# A nanobody against the pyocin activator PrtN

The target is the pyocin activator protein PrtN from Gammaproteobacteria, or possibly one domain of it. The site is mostly helical, with a hydrophobic patch, a neighboring stretch of polar and charged residues around a tryptophan, and a basic tail.

Target sequence: MALPSEPTTRSLLAEKFNYQPFIPLVEVAELLFGMSATTIKRKAAQQDLPFPVVRLSGSQKSPWLVSFDDLVKFVERKRLQNEKIWKKNNGSRRVSFRY

Starting nanobody sequence: QVQLVESGGGLVQPGGSLRLSCVASGFTFSRNLFLTMGWFRQAPGKEREGLSRIGLTGFGGTSYSDSVKGRFTISRDNAKNTVYLQMNSLKPEDTAVYYCARFNLVPLGDEPTYYWGQGTQVTVSS

Modelled complex:
């Protein structure tokens, strides 16, 4: 449980997306990753995203969506992975500027 | 174009203190929740190592490697697009080129992209 003065990942994301249970993927791209709508839609269509995305049934023109729970799970997993990499880095893998 | 410029390095005696600054340009405060900056160093003949990082929006807070925890303090001033590293109780083994970097703590792809500064030399010697 987070302290009242220190927000959790879930609480930050909930506030960021106005407590929506399903979030338009283009909002995620811009607000979290600084990525264009064109780029994220291409990744969605190619199934090249690290979390599930859906369109509402009945329209091919519907926006791509990600569930809030799946987004939170992805964010927490990647944060923990990246925290291990940079902190326990012995330097050899960072020469390529990638993890 | 993102640019990072470190300053504040120099020669200092063991037990001394230095304060490094990293001024970022090419962007303003972003709504990107995961934007993070950190300090790294590379000593002669050694691999680059991570020292500390700070979330620019508050996400992820601060973190330190064991080698500098308690001696170094990272901080930020978002109005100046600047991140600082206060280094106290410096030791000869702290001698290195110090780099700041900008990255996303939660990359969408498999690996984060790092944007590096040019580095600033810190030498701890009597």
């Amino acid at each position: 449980m987070a302290l009242p003065s220190e927000p959790t990942t879930r609480s930050l994301l909930a506030e960021k997306f106005n407590y929506q249970p399903f979030i338009p993927l283009v909002e995620v791209a811009e607000l979290l990753f600084g990525m264009s709508a064109t780029t994220i839609k291409r990744k969605a269509a190619q199934q090249d995203l690290p979390f599930p995305v859906v369109r509402l049934s009945g329209s091919q023109k519907s926006p791509w969506l990600v569930s809030f729970d799946d987004l939170v799970k992805f964010v927490e997993r990647k944060r923990l992975q990246n925290e291990k990499i940079w902190k326990k880095n012995n330097g050899s893998r960072r020469v390529s500027f990638r993890y | 174009q993102v640019q990072l410029v470190e300053s504040g390095g120099g020669l200092v005696q063991p037990g001394g203190s230095l304060r490094l600054s990293c001024v970022a340009s090419g962007f303003t405060f972003s709504r990107n929740l995961f934007l993070t900056m950190g300090w790294f160093r590379q000593a002669p003949g050694k691999e680059r190592e991570g020292l500390s990082r700070i979330g620019l929006t508050g996400f992820g807070g601060t973190s330190y490697s064991d080698s500098v925890k308690g001696r170094f303090t990272i901080s930020r001033d978002n109005a100046k697009n600047t991140v600082y590293l206060q280094m106290n109780s410096l030791k000869p083994e702290d001698t290195a080129v110090y780099y700041c970097a900008r990255f996303n703590l939660v990359p969408l792809g498999d690996e984060p992209t790092y944007y590096w500064g040019q580095g600033t030399q810190v030498t701890v010697s009597s």

All structures and outcomes here are computed rather than measured, so every effect on binding is a prediction. Numbering runs sequentially along each chain, without an antibody scheme.

Each candidate makes one edit to the binder and is compared with the best design so far, initially the starting nanobody. The binder's three variable loops are CDR1, CDR2 and CDR3.

## CDR3 and CDR1 against the helices

If we change valine 106 to leucine, does the binder hold onto the target any differently?

Result: Yes, it is predicted to lose much of its hold. In CDR3, Val106 nestles among the target's Phe74, Val75, Lys78 and Arg79, whereas the leucine candidate cannot be placed reliably on the target. Leucine is also hydrophobic but reaches farther, which suggests a space with strict limits on shape.

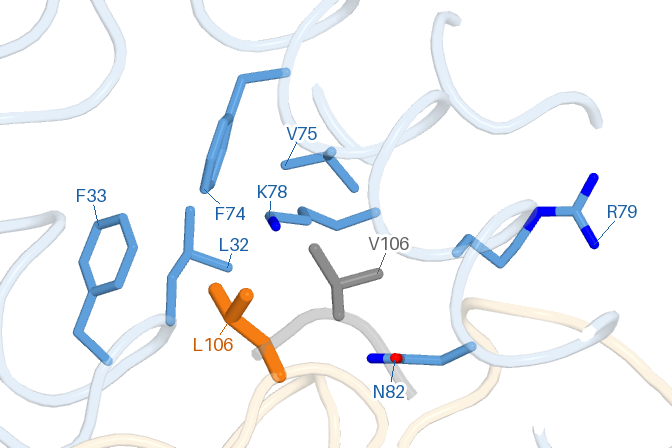
Valine 106 (gray, old) to leucine (orange, new), with target residues in blue, including Phe74, Val75, Lys78 and Arg79. Throughout, dashed lines are the polar contacts of just the one model drawn; only those that persist from model to model count as bonds in the text.

Does changing leucine 105 to glutamine reduce the binder's affinity?

Result: Yes, predicted affinity falls sharply. Leu105 in CDR3 rests against the target's Arg79 and Asn82, and its backbone hydrogen-bonds to that asparagine. With glutamine, no convincing bound arrangement emerges. A polar amide may be a poor replacement for a side chain covering the carbon portions of these residues.

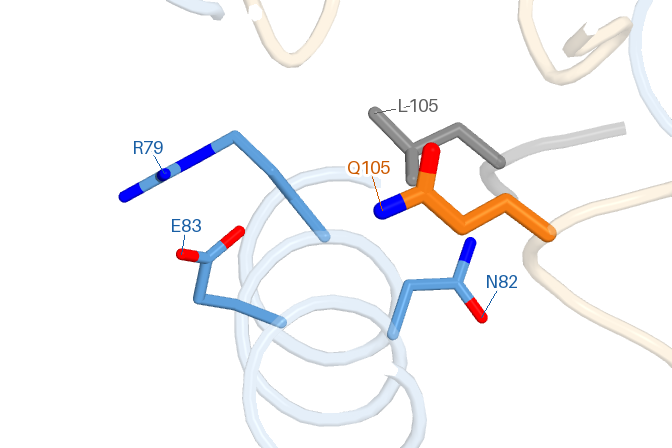
Leucine 105 to glutamine, beside target Arg79, Asn82 and Glu83.

Judge arginine 31 to serine: does binding drop?

Result: No, predicted binding climbs, and the edit is carried forward. This CDR1 arginine only grazes the target's Leu31, and serine just brushes the target's Glu30. Removing a long, charged side chain from the rim may help, but such faint contacts do not explain the gain.

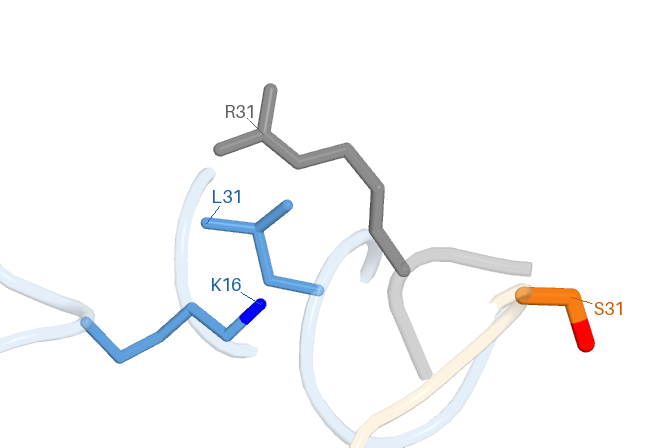
Arginine 31 to serine, near target Lys16 and Leu31.

Weaker or stronger: the binder with leucine 33 changed to tryptophan?

Result: Much weaker, by prediction. The binder's Leu33 lies against the target's Leu32 and shares a backbone-to-backbone hydrogen bond with the target's Leu31. The tryptophan candidate has no dependable placement, perhaps because its double ring cannot fit where the two backbones come so close.

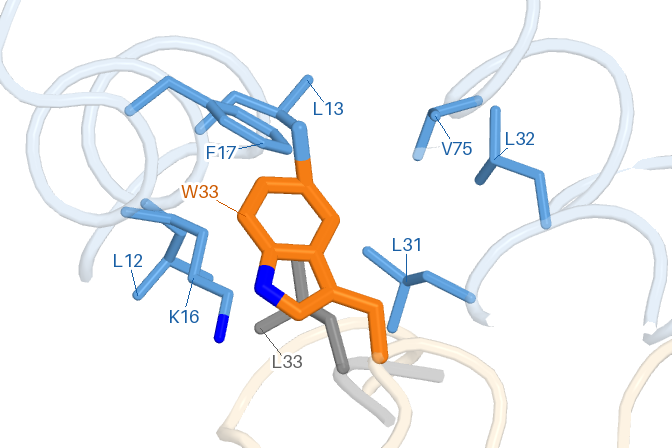
Leucine 33 to tryptophan, among target residues including Leu12, Lys16, Leu31 and Leu32.

If we change proline 107 to isoleucine, does the binder hold on any differently?

Result: Yes, its modeled hold is far poorer. Pro107 in CDR3 sits against the target's Asn82, while isoleucine meets the target's Phe33, Phe74 and Lys78. The binder shifts, and despite some new contacts, its Leu105 loses the hydrogen bond to target Asn82 and its Val106 leaves target Val75. Proline's rigid ring probably sets a loop shape that serves its neighbors.

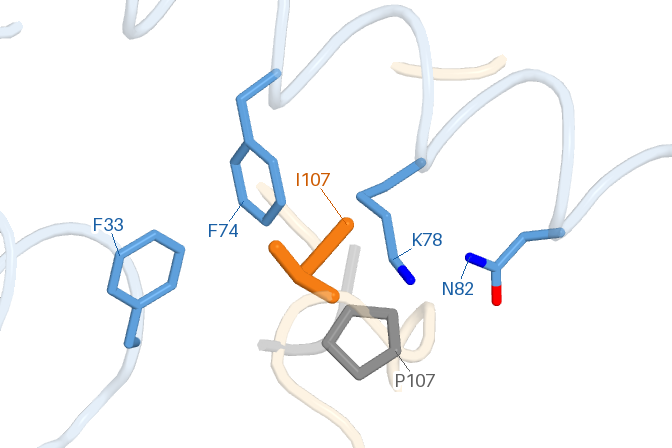
Proline 107 to isoleucine, with target Phe33, Phe74, Lys78 and Asn82.

Does changing proline 112 to isoleucine reduce affinity?

Result: No, it raises predicted affinity, and the edit joins Ser31 in the best design so far. Pro112 in CDR3 scarcely reaches the target's Asn82, but isoleucine settles against both Asn82 and Ile85 on that helix. The larger hydrophobic side chain seems to cover surface that proline leaves open.

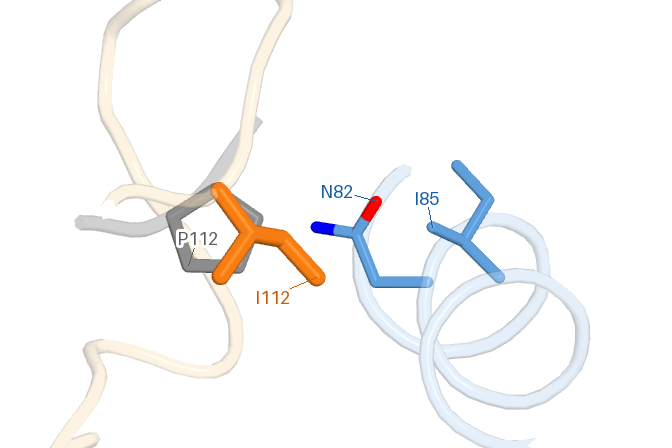
Proline 112 to isoleucine, beside target Asn82 and Ile85.

## Around the target's Trp86 and tail

Judge arginine 53 to alanine: does binding drop?

Result: Yes, predicted binding drops. Arg53 in CDR2 forms a salt bridge with the target's Glu83 and lies against its Trp86. Alanine still touches that tryptophan and picks up the target's Met1, but cannot pair with a charge. The binder moves, and its Phe59 trades target Val75 and Arg79 for Leu12. The missing salt bridge is a likely cause.

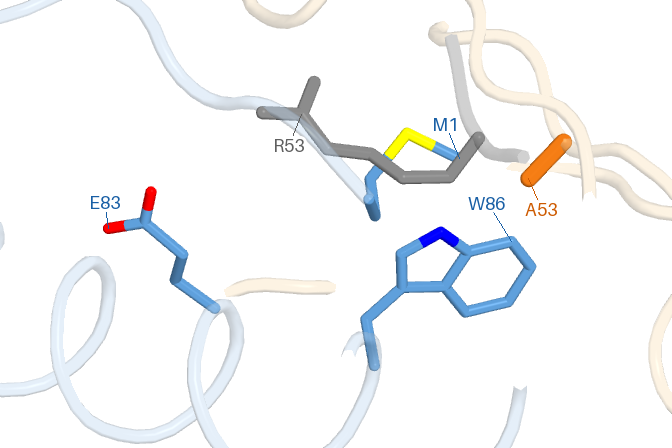
Arginine 53 to alanine, with target Met1, Glu83 and Trp86.

Weaker or stronger: the binder with tyrosine 114 changed to asparagine?

Result: Far weaker in the prediction. Tyr114 in CDR3 only skims the target's Ile85, Trp86, Ser92 and Ser96. Asparagine contacts the target's Phe97 and hydrogen-bonds to its backbone, but the binder shifts. Its Gly109 loses a hydrogen bond to target Lys78, and its Ile112 comes off target Asn82. The ring may help position CDR3 despite its light contacts.

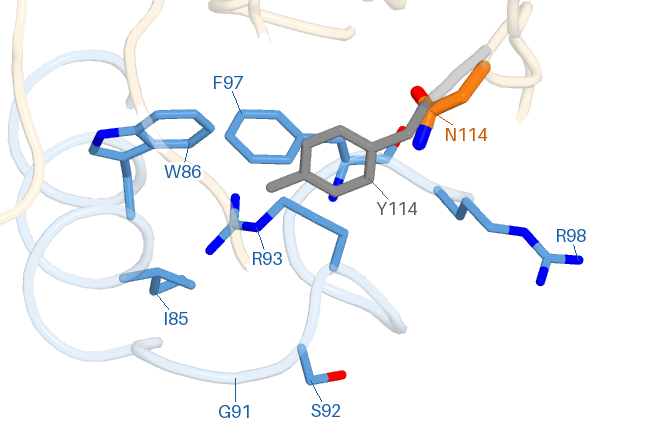
Tyrosine 114 to asparagine, near target residues including Ile85, Trp86 and Phe97.

If we instead change tyrosine 114 to tryptophan, is the hold any different?

Result: Not really; the predicted hold is about the same, and tyrosine stays. Tryptophan makes fuller contact with the target's Trp86, while the binder's Glu47 loses touch with target Asn90. Taken with the asparagine candidate, this suggests that the position needs a large aromatic side chain and that either of these will serve.

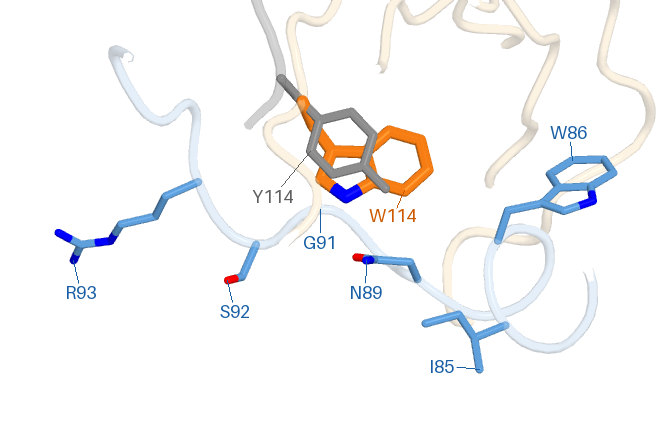
Tyrosine 114 to tryptophan, near target residues including Ile85, Trp86 and Asn89.

Does changing phenylalanine 103 to arginine reduce affinity?

Result: Yes, it greatly reduces predicted affinity. Phe103 in CDR3 leans on the target's Trp86, and with arginine the modeling finds no trustworthy complex. Although arginine can stack on tryptophan, here it probably brings a charge into a spot better suited to a nonpolar ring.

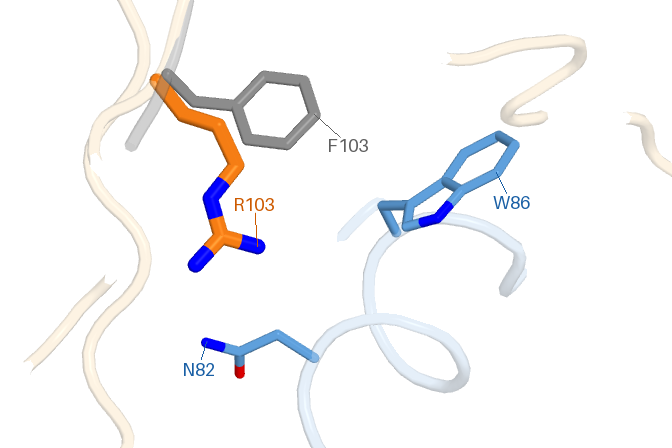
Phenylalanine 103 to arginine, with the candidate overlaid on the earlier design's pose beside target Asn82 and Trp86.

Judge phenylalanine 103 to methionine: does binding drop?

Result: Yes, computed binding drops steeply. Methionine keeps contact with the target's Trp86, yet the binder shifts, and target Glu83 loses both its salt bridge to binder Arg53 and its hydrogen bond to binder Ser63. Hydrophobic character alone appears insufficient, and the flat, rigid ring may keep the neighboring polar contacts aligned.

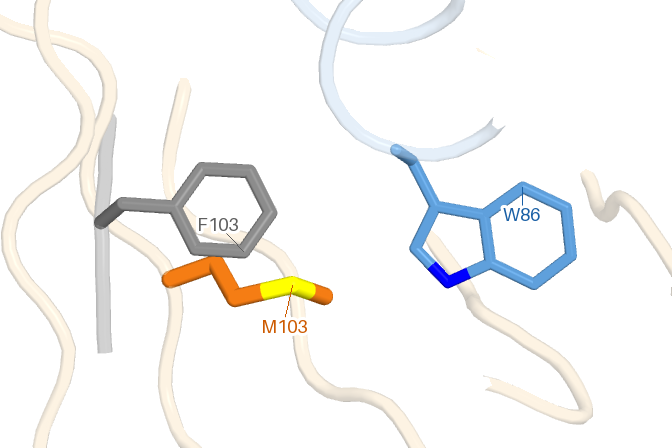
Phenylalanine 103 to methionine, beside target Trp86.

Weaker or stronger: the binder with tyrosine 115 changed to valine?

Result: Neither; predicted binding is about level, and the edit is not kept. Tyr115 in CDR3 brushes the target's Ser96, while valine has no lasting target contact. Elsewhere, binder Phe59 gains contact with target Leu12. This tyrosine seems to contribute little to the interface.

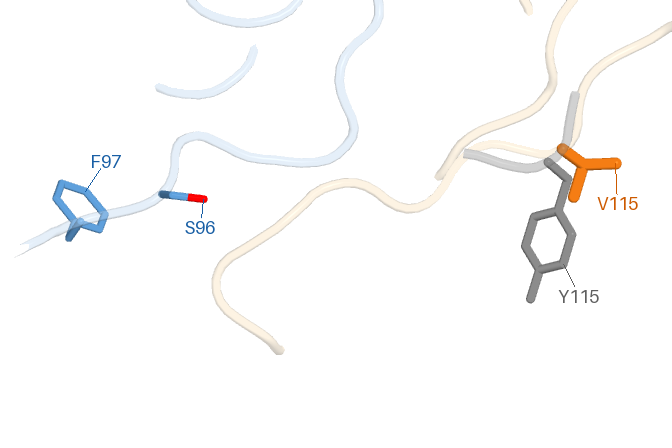
Tyrosine 115 to valine, near target Ser96 and Phe97.

## CDR2 and CDR3 along the target's basic helix and tail

If we change glycine 109 to aspartate, does the binder hold on any differently?

Result: Not really; the expected hold is much as before, so glycine stays. The backbone of Gly109 in CDR3 hydrogen-bonds to the target's Lys78, whereas aspartate makes only glancing contact with that lysine. No salt bridge appears, a reminder that placing opposite charges near each other does not ensure that they pair.

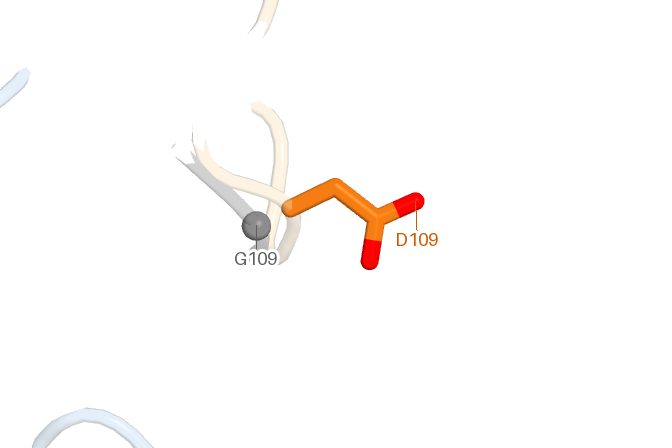
Glycine 109 to aspartate, with no target residue close enough to draw.

Does changing glycine 58 to proline reduce affinity?

Result: No, it raises predicted affinity, and the edit is carried forward with Ser31 and Ile112. Neither residue at this CDR2 position keeps contact with the target. Elsewhere, binder Leu33 gains packing against target Lys16 and Leu31, and binder Phe34 against target Arg79, while binder Phe59 leaves target Val75 and Arg79. Proline restricts the backbone, so it may act indirectly by steadying a useful loop shape.

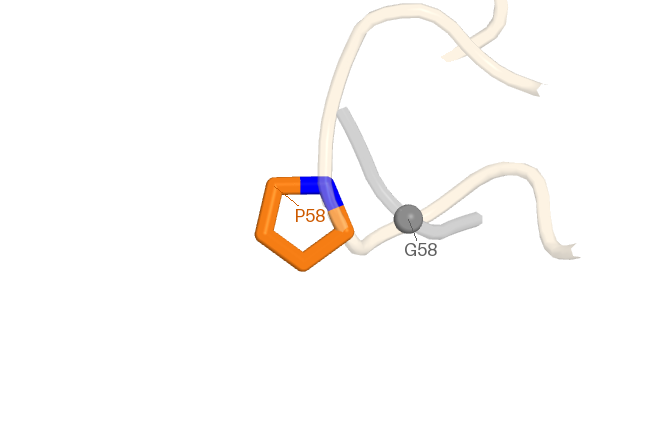
Glycine 58 to proline, with no target residue near enough to show.

Judge glutamate 111 to glutamine: does binding drop?

Result: Yes, predicted binding drops a long way. Glu111 in CDR3 lies along Arg94 in the target's tail and forms a salt bridge with it. Glutamine merely grazes the target's Arg93, and the backbone hydrogen bond between binder Gly50 and target Lys87 also disappears. Because the two side chains are nearly the same size, the negative charge is probably what matters.

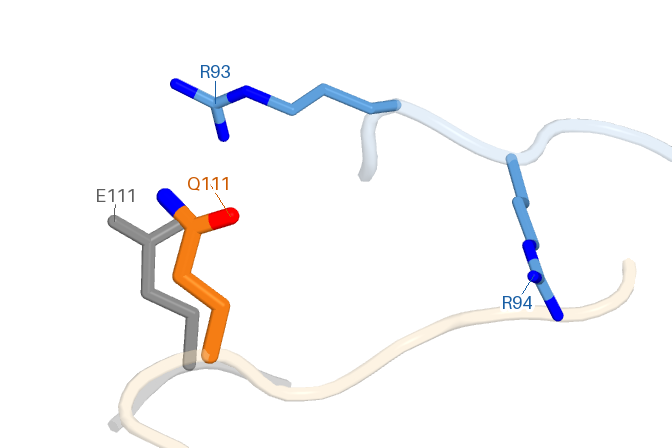
Glutamate 111 to glutamine, beside target Arg93 and Arg94.

Weaker or stronger: the binder with phenylalanine 103 changed to leucine?

Result: Much weaker, as modeled. Leucine hardly reaches the target's Trp86, on which phenylalanine rests. The binder repositions, gaining contacts with target Phe33 and Lys78 but losing others, including the bond from its Gly50 to target Lys87. Arginine, methionine and leucine all fare badly here, which points to a need for the aromatic ring.

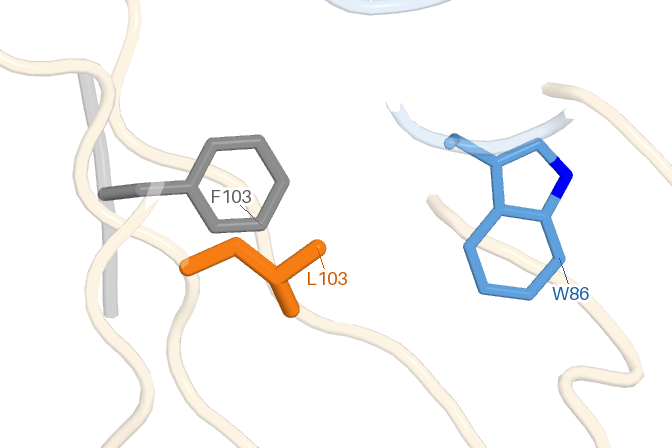
Phenylalanine 103 to leucine, beside target Trp86.

If we change glycine 60 to valine, is the hold any different?

Result: Not really; the predicted hold is about the same, and glycine is retained. Both residues at this CDR2 position touch the target's Arg79 only lightly. The backbone of binder Phe59 gains a hydrogen bond to that arginine without a clear benefit. There seems to be room for a side chain but little for it to grip.

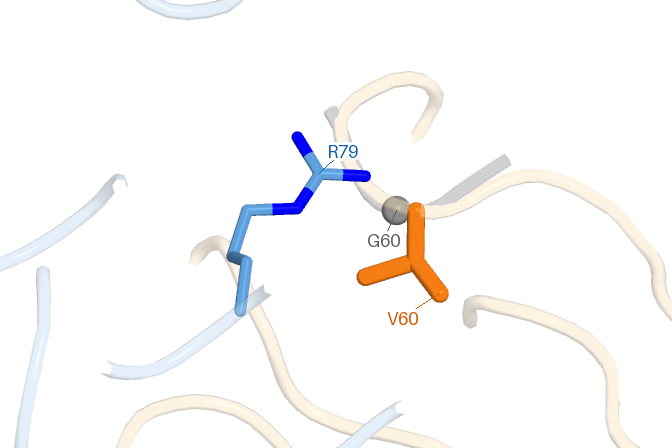
Glycine 60 to valine, near target Arg79.

Does changing valine 106 to threonine reduce affinity?

Result: Yes, predicted affinity falls heavily. Valine's packing among the target's Phe74, Val75, Lys78 and Arg79 gives way to faint contact with its Lys78 and Ile85. The binder shifts, its Leu33 leaving target Lys16 and its Phe34 exchanging target Arg79 for Lys78. Threonine resembles valine in shape but replaces a methyl with a hydroxyl, which is costly to bury. Together with the leucine candidate, this suggests that the position must be both compact and nonpolar.

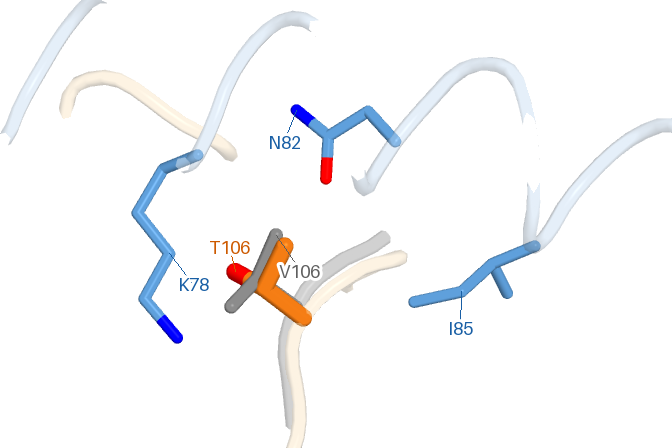
Valine 106 to threonine, with the earlier binder overlaid on the new pose near target Lys78, Asn82 and Ile85.

## The whole interface

The best design overall carries arginine 31 to serine, glycine 58 to proline and proline 112 to isoleucine. It is predicted to bind far better than the starting nanobody, and its interface is modeled with confidence.

Final nanobody sequence: QVQLVESGGGLVQPGGSLRLSCVASGFTFSSNLFLTMGWFRQAPGKEREGLSRIGLTPFGGTSYSDSVKGRFTISRDNAKNTVYLQMNSLKPEDTAVYYCARFNLVPLGDEITYYWGQGTQVTVSS

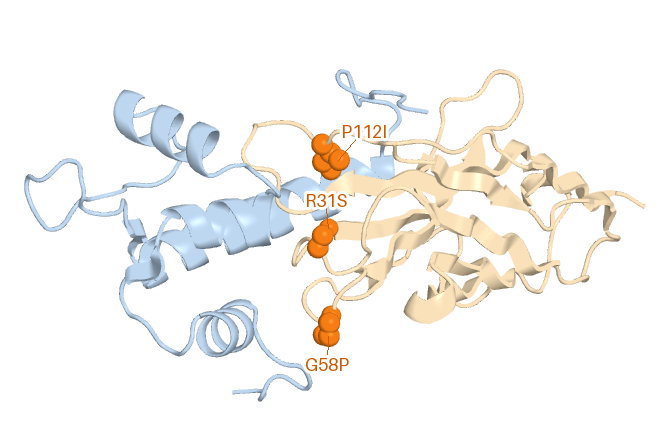
The whole final complex, with the target pale blue, the binder pale orange and the side chains that differ from the start as orange spheres.

The predictions favor a binder whose CDR3 lays well-fitted nonpolar side chains along the target helix from Phe74 to Trp86. That means a phenylalanine ring at binder position 103, leucine at 105, a compact valine at 106 and isoleucine at 112. In CDR1, they favor leucine over bulky tryptophan at 33. The binder's Leu108 also covers the hydrophobic patch around target Phe33, Met35 and Phe51, though no candidate tests it.

Around this core, the predictions favor two charge pairs: binder Arg53 with target Glu83, and binder Glu111 with target Arg94. They also favor a small serine at binder position 31, prolines at 58 and 107 that probably shape the loops, and an aromatic residue at 114. Binder positions 60, 109 and 115 tolerate the edits tried without improving. The edits to avoid are those that enlarge the snug core residues or make them polar, remove the rings near the target's Trp86, or neutralize either salt bridge.